Designing a minibinder against a Vibrionaceae CSD domain-containing protein

Target sequence: MISHTGIIRSYNPTNRTGLITCDLGGDIRFFGANIASQGQPVSGSLVEFDMDDSSNSLQAVKIRFV

Starting binder sequence: SSEDLRRMLGYAKEIIKYVKKGDHKRAAELVREAIEKLPLPERFRENLEDVLYALEIYADQPEKVRKVLIMAIDLILNAKAVLAAS

A model of the two together, with the target as the first chain:
């Protein structure tokens, strides 16, 4: 079980995609559909998430607001 | 340089010290100083700027400030590991 801590950097509500600052360094992409808790992906929000590489690119899934 | 790596470890240890004491104000000051003075790869510098923003957002929620400060410690140590490997 490996989850990561991150901070929402940005979210584009038009295409429902965004970036999370990852505790390992760098950014990880997320889709709004993968937010697993109540809340809006506002810049600066503290989150926990899992990494998923099943789609040929790394993304954040099961995103949970802390 | 190995001096740079020692400085990075020093900042991480000092931030850990103040987080353990619950002195989040001093820990946050050390994060700001680390951004200014350490030879961070650009992506880690940008990540730590996001940490500073989150610290302002959660300023009145000590439990969340603590979690953000722990993320900052992890970022500094991961930056050190990247520089040590290069």
């Amino acid at each position: 079980m490996i989850s990561h801590t991150g901070i929402i950097r940005s979210y584009n509500p038009t295409n429902r995609t965004g970036l999370i600052t990852c505790d390992l360094g760098g950014d990880i992409r997320f889709f709004g559909a993968n937010i697993a808790s109540q809340g809006q992906p506002v810049s600066g929000s503290l989150v926990e998430f899992d990494m998923d590489d099943s789609s040929n690119s790394l993304q954040a899934v099961k995103i949970r607001f802390v | 340089s190995s001096e740079d790596l020692r400085r990075m470890l020093g900042y991480a240890k000092e931030i850990i010290k103040y987080v353990k004491k619950g002195d989040h104000k001093r820990a946050a000051e050390l994060v700001r100083e680390a951004i200014e003075k350490l030879p961070l790869p650009e992506r880690f510098r940008e990540n730590l700027e996001d940490v500073l923003y989150a610290l302002e957002i959660y300023a009145d929620q000590p439990e969340k400030v603590r979690k953000v400060l722990i993320m900052a410690i992890d970022l500094i140590l991961n930056a050190k590991a990247v520089l040590a490997a290069s």

Helices 3 and 4 of the 86-residue binder lie across the target's strands and adjoining loops. The site offers hydrophobic side chains (target I7, L46, V66), flat glycine patches (target G25, G26, G44) and polar groups (target R9, T21, D23). Below, residues belong to the binder unless marked as the target's. All structures and binding effects here are computed, not measured in a laboratory.

1. Does binding get worse or better with V51M? Result: Much worse, the prediction says. V51 in helix 3 only grazes target I7, and with methionine the binder cannot be placed reliably. The longer side chain may not fit there.

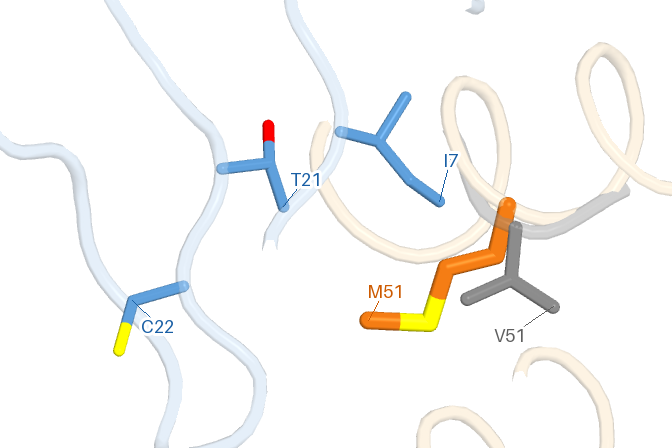
V51M is shown with the old side chain gray, the new one orange, and target I7, T21 and C22 blue. Each close-up shows one of several predicted models, with close polar atoms joined by dashes; the discussion ignores those that don't recur across predictions.

2. If we make R43F+V68K, does binding suffer? Result: Yes, predicted binding suffers badly. R43 brushes target G26 and V68 rests against target L46, but the variant has no dependable bound arrangement. A charge beside that leucine is a plausible cause, although neither mutation is tested alone.

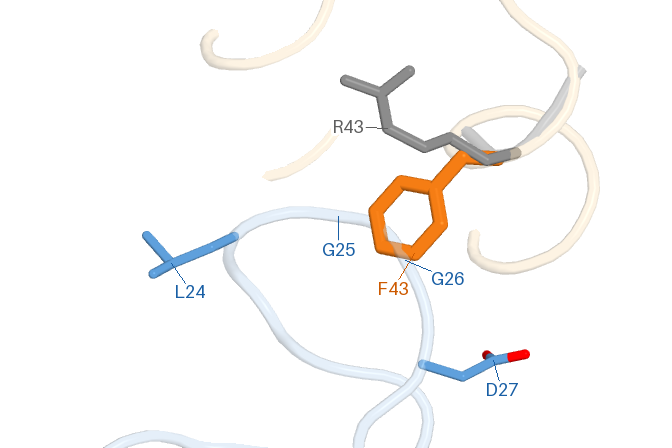
R43F is overlaid on the earlier design's pose, near target G25, G26 and D27.

3. Tighter or looser binding after K67L+L75N? Result: Far looser, as modelled. K67 lies along target L46 and V66, while L75 meets target D23. With both replaced, the binder's position becomes uncertain. Asparagine may pack less well than leucine and weaken helix 4, but either mutation could be responsible.

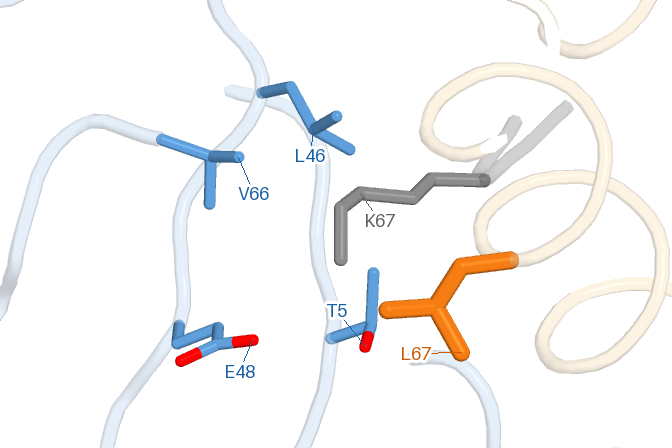
K67L is overlaid on the earlier design's pose, near target L46, E48 and V66.

4. Is L75R predicted to strengthen or weaken binding? Result: Predicted to weaken it greatly. L75 sits against target D23, and although arginine offers the opposite charge to that aspartate, no convincing complex emerges. This position seems to need leucine's nonpolar fit more than a charge pair.

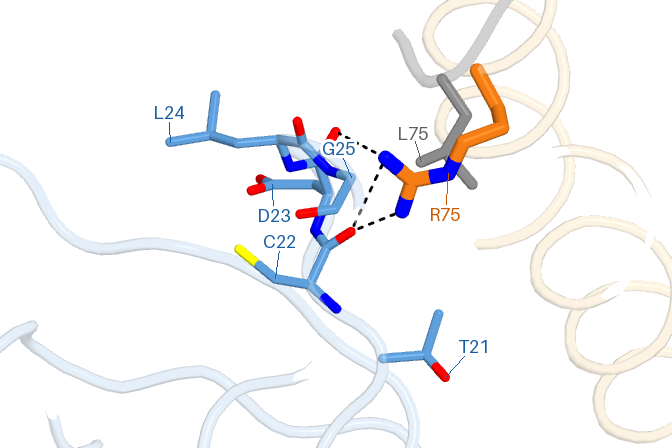
L75R appears with target C22, D23 and L24.

5. Does K67Y+N78H retain, exceed or fall short of the binding of the running best? Result: It is predicted to fall far short. K67 contacts target L46 and V66, while N78 touches target L24 and hydrogen-bonds to the backbone of target D23. The variant has no trustworthy placement, perhaps because rigid rings crowd this face of helix 4.

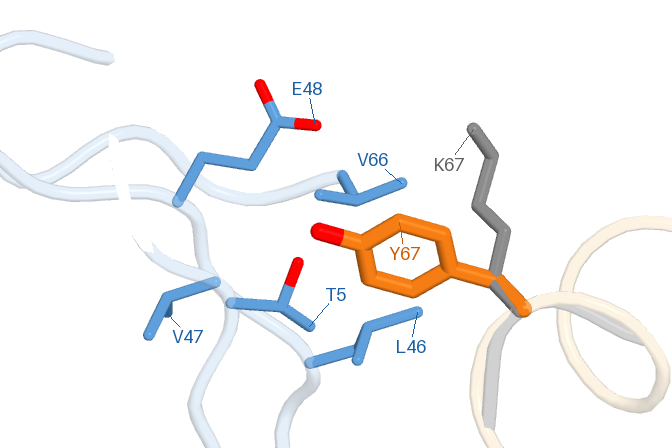
K67Y is overlaid on the earlier design's pose, near target T5, L46 and V66.

6. Can you tell whether binding gets worse or better with F44N+E46Q? Result: Most likely neither, by prediction. Position 44 gives up its contact with target G25, and Q46, like the glutamate, hardly reaches target R9. R43 settles against target G26, possibly compensating, and N78 shifts its hydrogen bond from the backbone of target D23 to that of target L24. The starting design remains the running best.

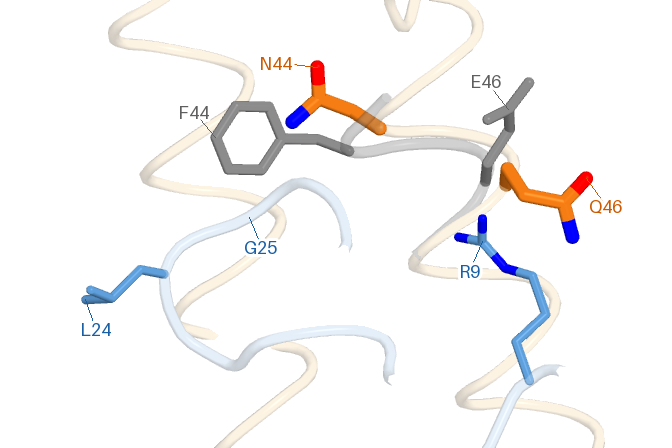
F44N+E46Q appears with target R9, L24 and G25.

7. Would binding suffer with E46Y+I57T? Result: Yes, modelled binding drops sharply. Position 46 still only skims target R9, while position 57 loses its hold on target G44 and Y58 no longer leans on target S45. These losses suggest that polar threonine loosens this end of helix 3, though the tyrosine at 46 may contribute.

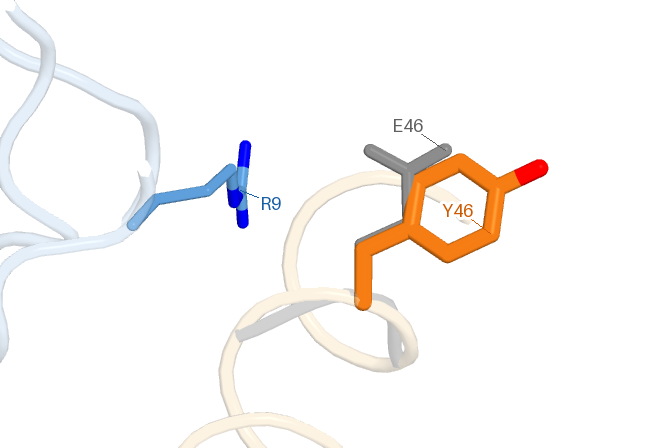
E46Y appears with target R9.

8. Is binding tighter or looser after E46R? Result: Tighter, as computed, and E46R is carried forward. Glutamate scarcely reaches target R9, whereas arginine lies against it despite their shared positive charge. Arginines can stack, and the nearby D50, already salt-bridged to target R9, may soften the repulsion.

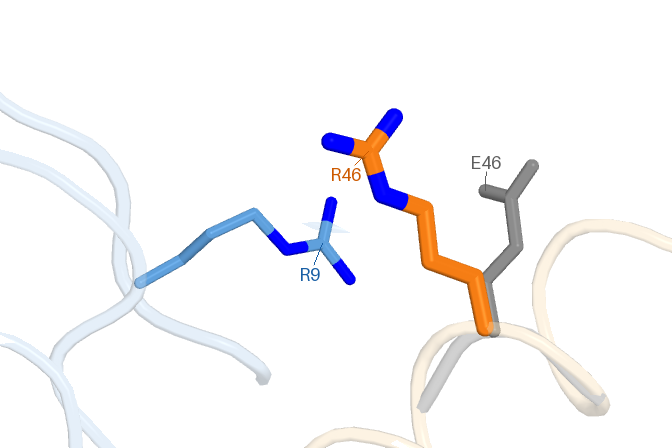
E46R appears with target R9.

9. Should we expect Y53V+A54M to strengthen or weaken binding? Result: It is expected to weaken it severely. Y53 covers target S43 and G44, and A54 tucks against target I7. The variant cannot be positioned with confidence. Removing the ring may uncover one patch while methionine overfills the other.

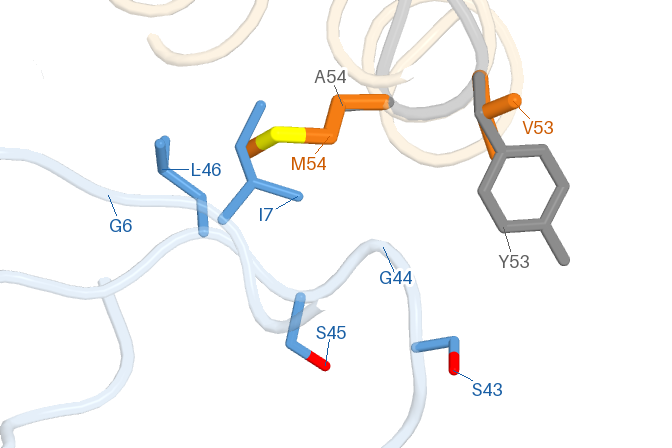
Y53V+A54M is overlaid on the earlier design's pose, near target I7, S43 and G44.

10. Does Y53F+M71L match, exceed or fall short of the running best? Result: It exceeds it in predicted binding, and both mutations are kept. F53 covers target S43 and G44 as tyrosine does. L71 keeps methionine's contacts with target G6, I7 and D23 but drops those with target T5, T21 and C22, while N47 gains a hydrogen bond to target T21. Leucine may leave room for that bond, but the credit belongs to the pair.

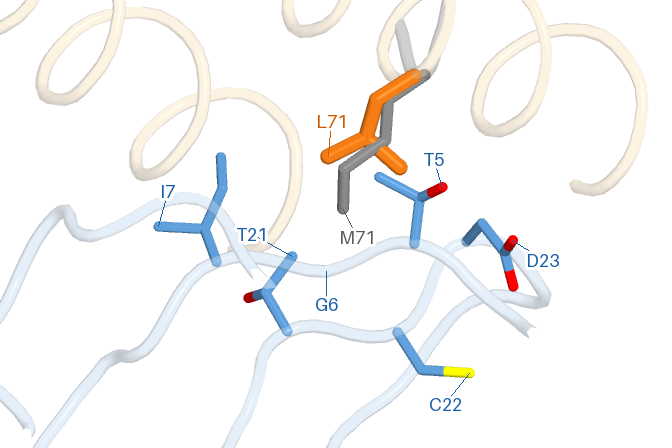
M71L appears with target G6, I7, T21 and D23.

11. Is binding worse or better with F44G+A54I? Result: Far worse, as modelled. F44 rests on target G25 and A54 on target I7, but the variant finds no reliable fit. Trial 6 tolerates losing F44, so crowding at 54 is a suspect, as in trial 9. Glycine could also destabilize helix 3.

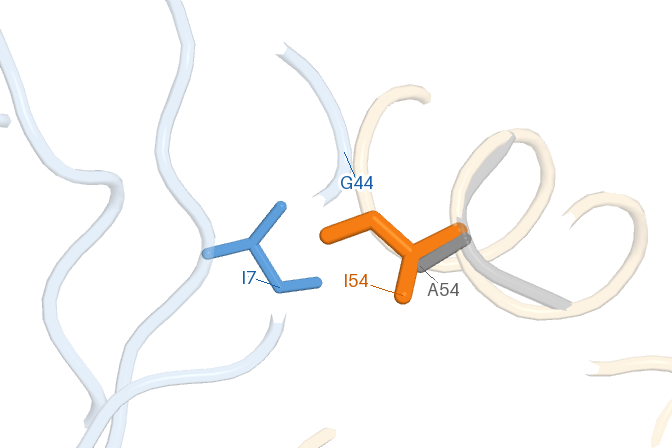
A54I is overlaid on the earlier design's pose, near target I7 and G44.

12. If we introduce Y58D+L71N, does binding suffer? Result: Yes, the predicted loss is large. Y58 lies over target S45 and L46, hydrogen-bonding to the latter's backbone, and L71 meets target G6, I7 and D23. With the replacements, no clear binding mode remains. Short polar side chains probably make poor partners for these partly hydrophobic surfaces.

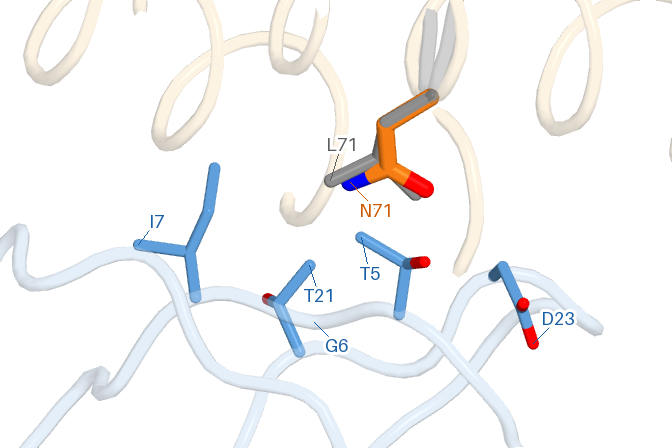
L71N is overlaid on the earlier design's pose, near target G6, I7 and D23.

13. Tighter or looser with I57V+D74K? Result: Tighter, by prediction, and both mutations join the running best. The shorter V57 keeps only a glancing contact with target G44. At 74, an aspartate close to the equally negative target D23 becomes a lysine that forms a salt bridge with it. Relief of that repulsion is a plausible explanation, though D74K is not tested alone.

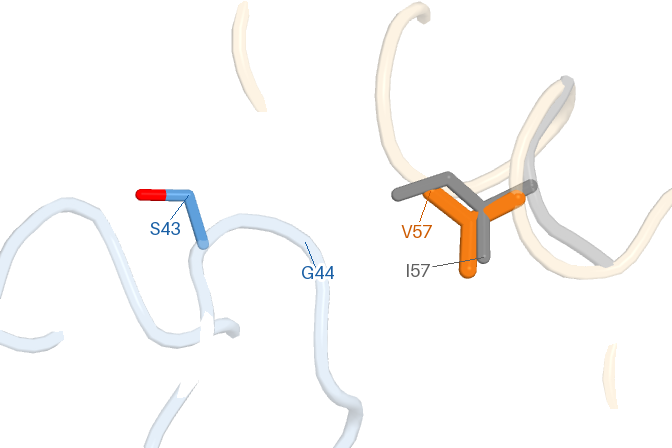
I57V appears with target S43 and G44.

14. Is N78Q predicted to strengthen or weaken binding? Result: Neither; predicted binding stays about the same, and N78 is kept. Glutamine still touches target L24 but loses the hydrogen bond to the backbone of target D23, and the K74 salt bridge also disappears. Neither interaction therefore seems essential.

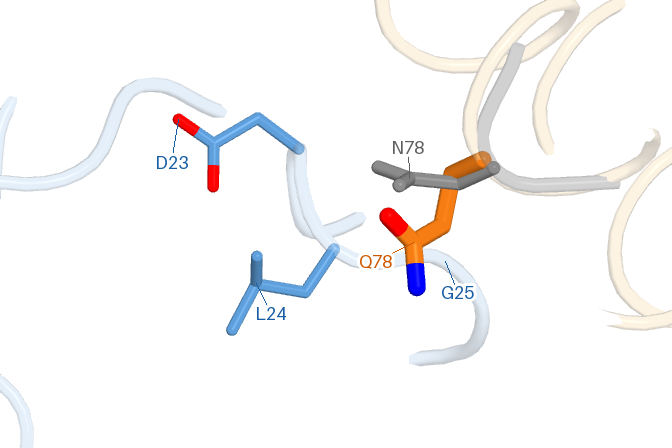
N78Q appears with target D23, L24 and G25.

15. Does R46E+F53Y retain, exceed or fall short of the running best's binding? Result: It falls short in the prediction. Back as glutamate, position 46 nearly loses touch with target R9, while either ring at 53 covers target S43 and G44. Together with trial 8, this points to the loss of arginine, without excluding an effect at 53.

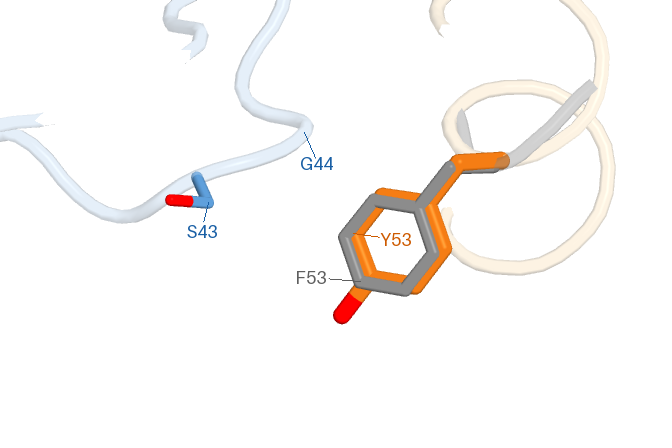
F53Y appears with target S43 and G44.

16. Can you say whether binding gets worse or better with N47L+L71A? Result: Much worse, as computed. N47 hydrogen-bonds to target T21 and the backbone of target G26, and L71 fills the space by target G6, I7 and D23. The variant's placement is unresolved. A leucine side chain cannot make those bonds, and alanine probably leaves a gap, so either could explain the loss.

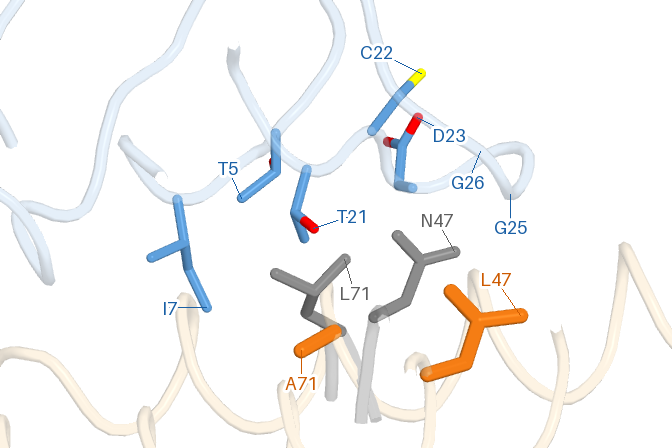
N47L+L71A is overlaid on the earlier design's pose, near target I7, T21, D23 and G26.

The best design overall comes from trial 13. It carries E46R+Y53F+I57V+M71L+D74K and is predicted to bind far better than the start, with a confidently modelled interface.

Final binder sequence: SSEDLRRMLGYAKEIIKYVKKGDHKRAAELVREAIEKLPLPERFRRNLEDVLFALEVYADQPEKVRKVLILAIKLILNAKAVLAAS

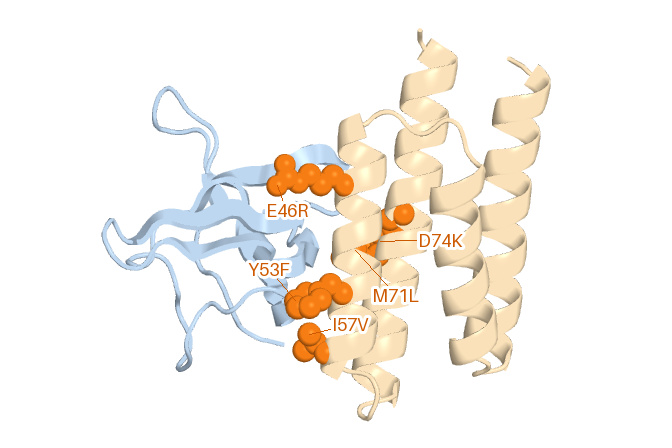
The final complex shows the target in pale blue and the binder in pale orange, with side chains that differ from the start as orange spheres.

So what does this target want from a binder? The predictions favor closely fitted nonpolar contacts: small A54 and medium-sized L71 at target I7, V68 at target L46, and L75 beside target D23. They also favor aromatic rings at 53 and 58, over target S43 to L46.

Around these, the favored polar groups are N47, hydrogen-bonded to target T21 and G26, and D50, paired with target R9 and T21. Arginine at 46, against target R9, is the only gain traced to a single mutation. Near target D23, the best design has lysine rather than an acid at 74.

The predictions argue against methionine at 51 and arginine at 75. Less certainly, since the mutations come in pairs, they discourage bulk at 54, replacing K67, and small polar or charged substitutes at 57, 58, 68 and 71.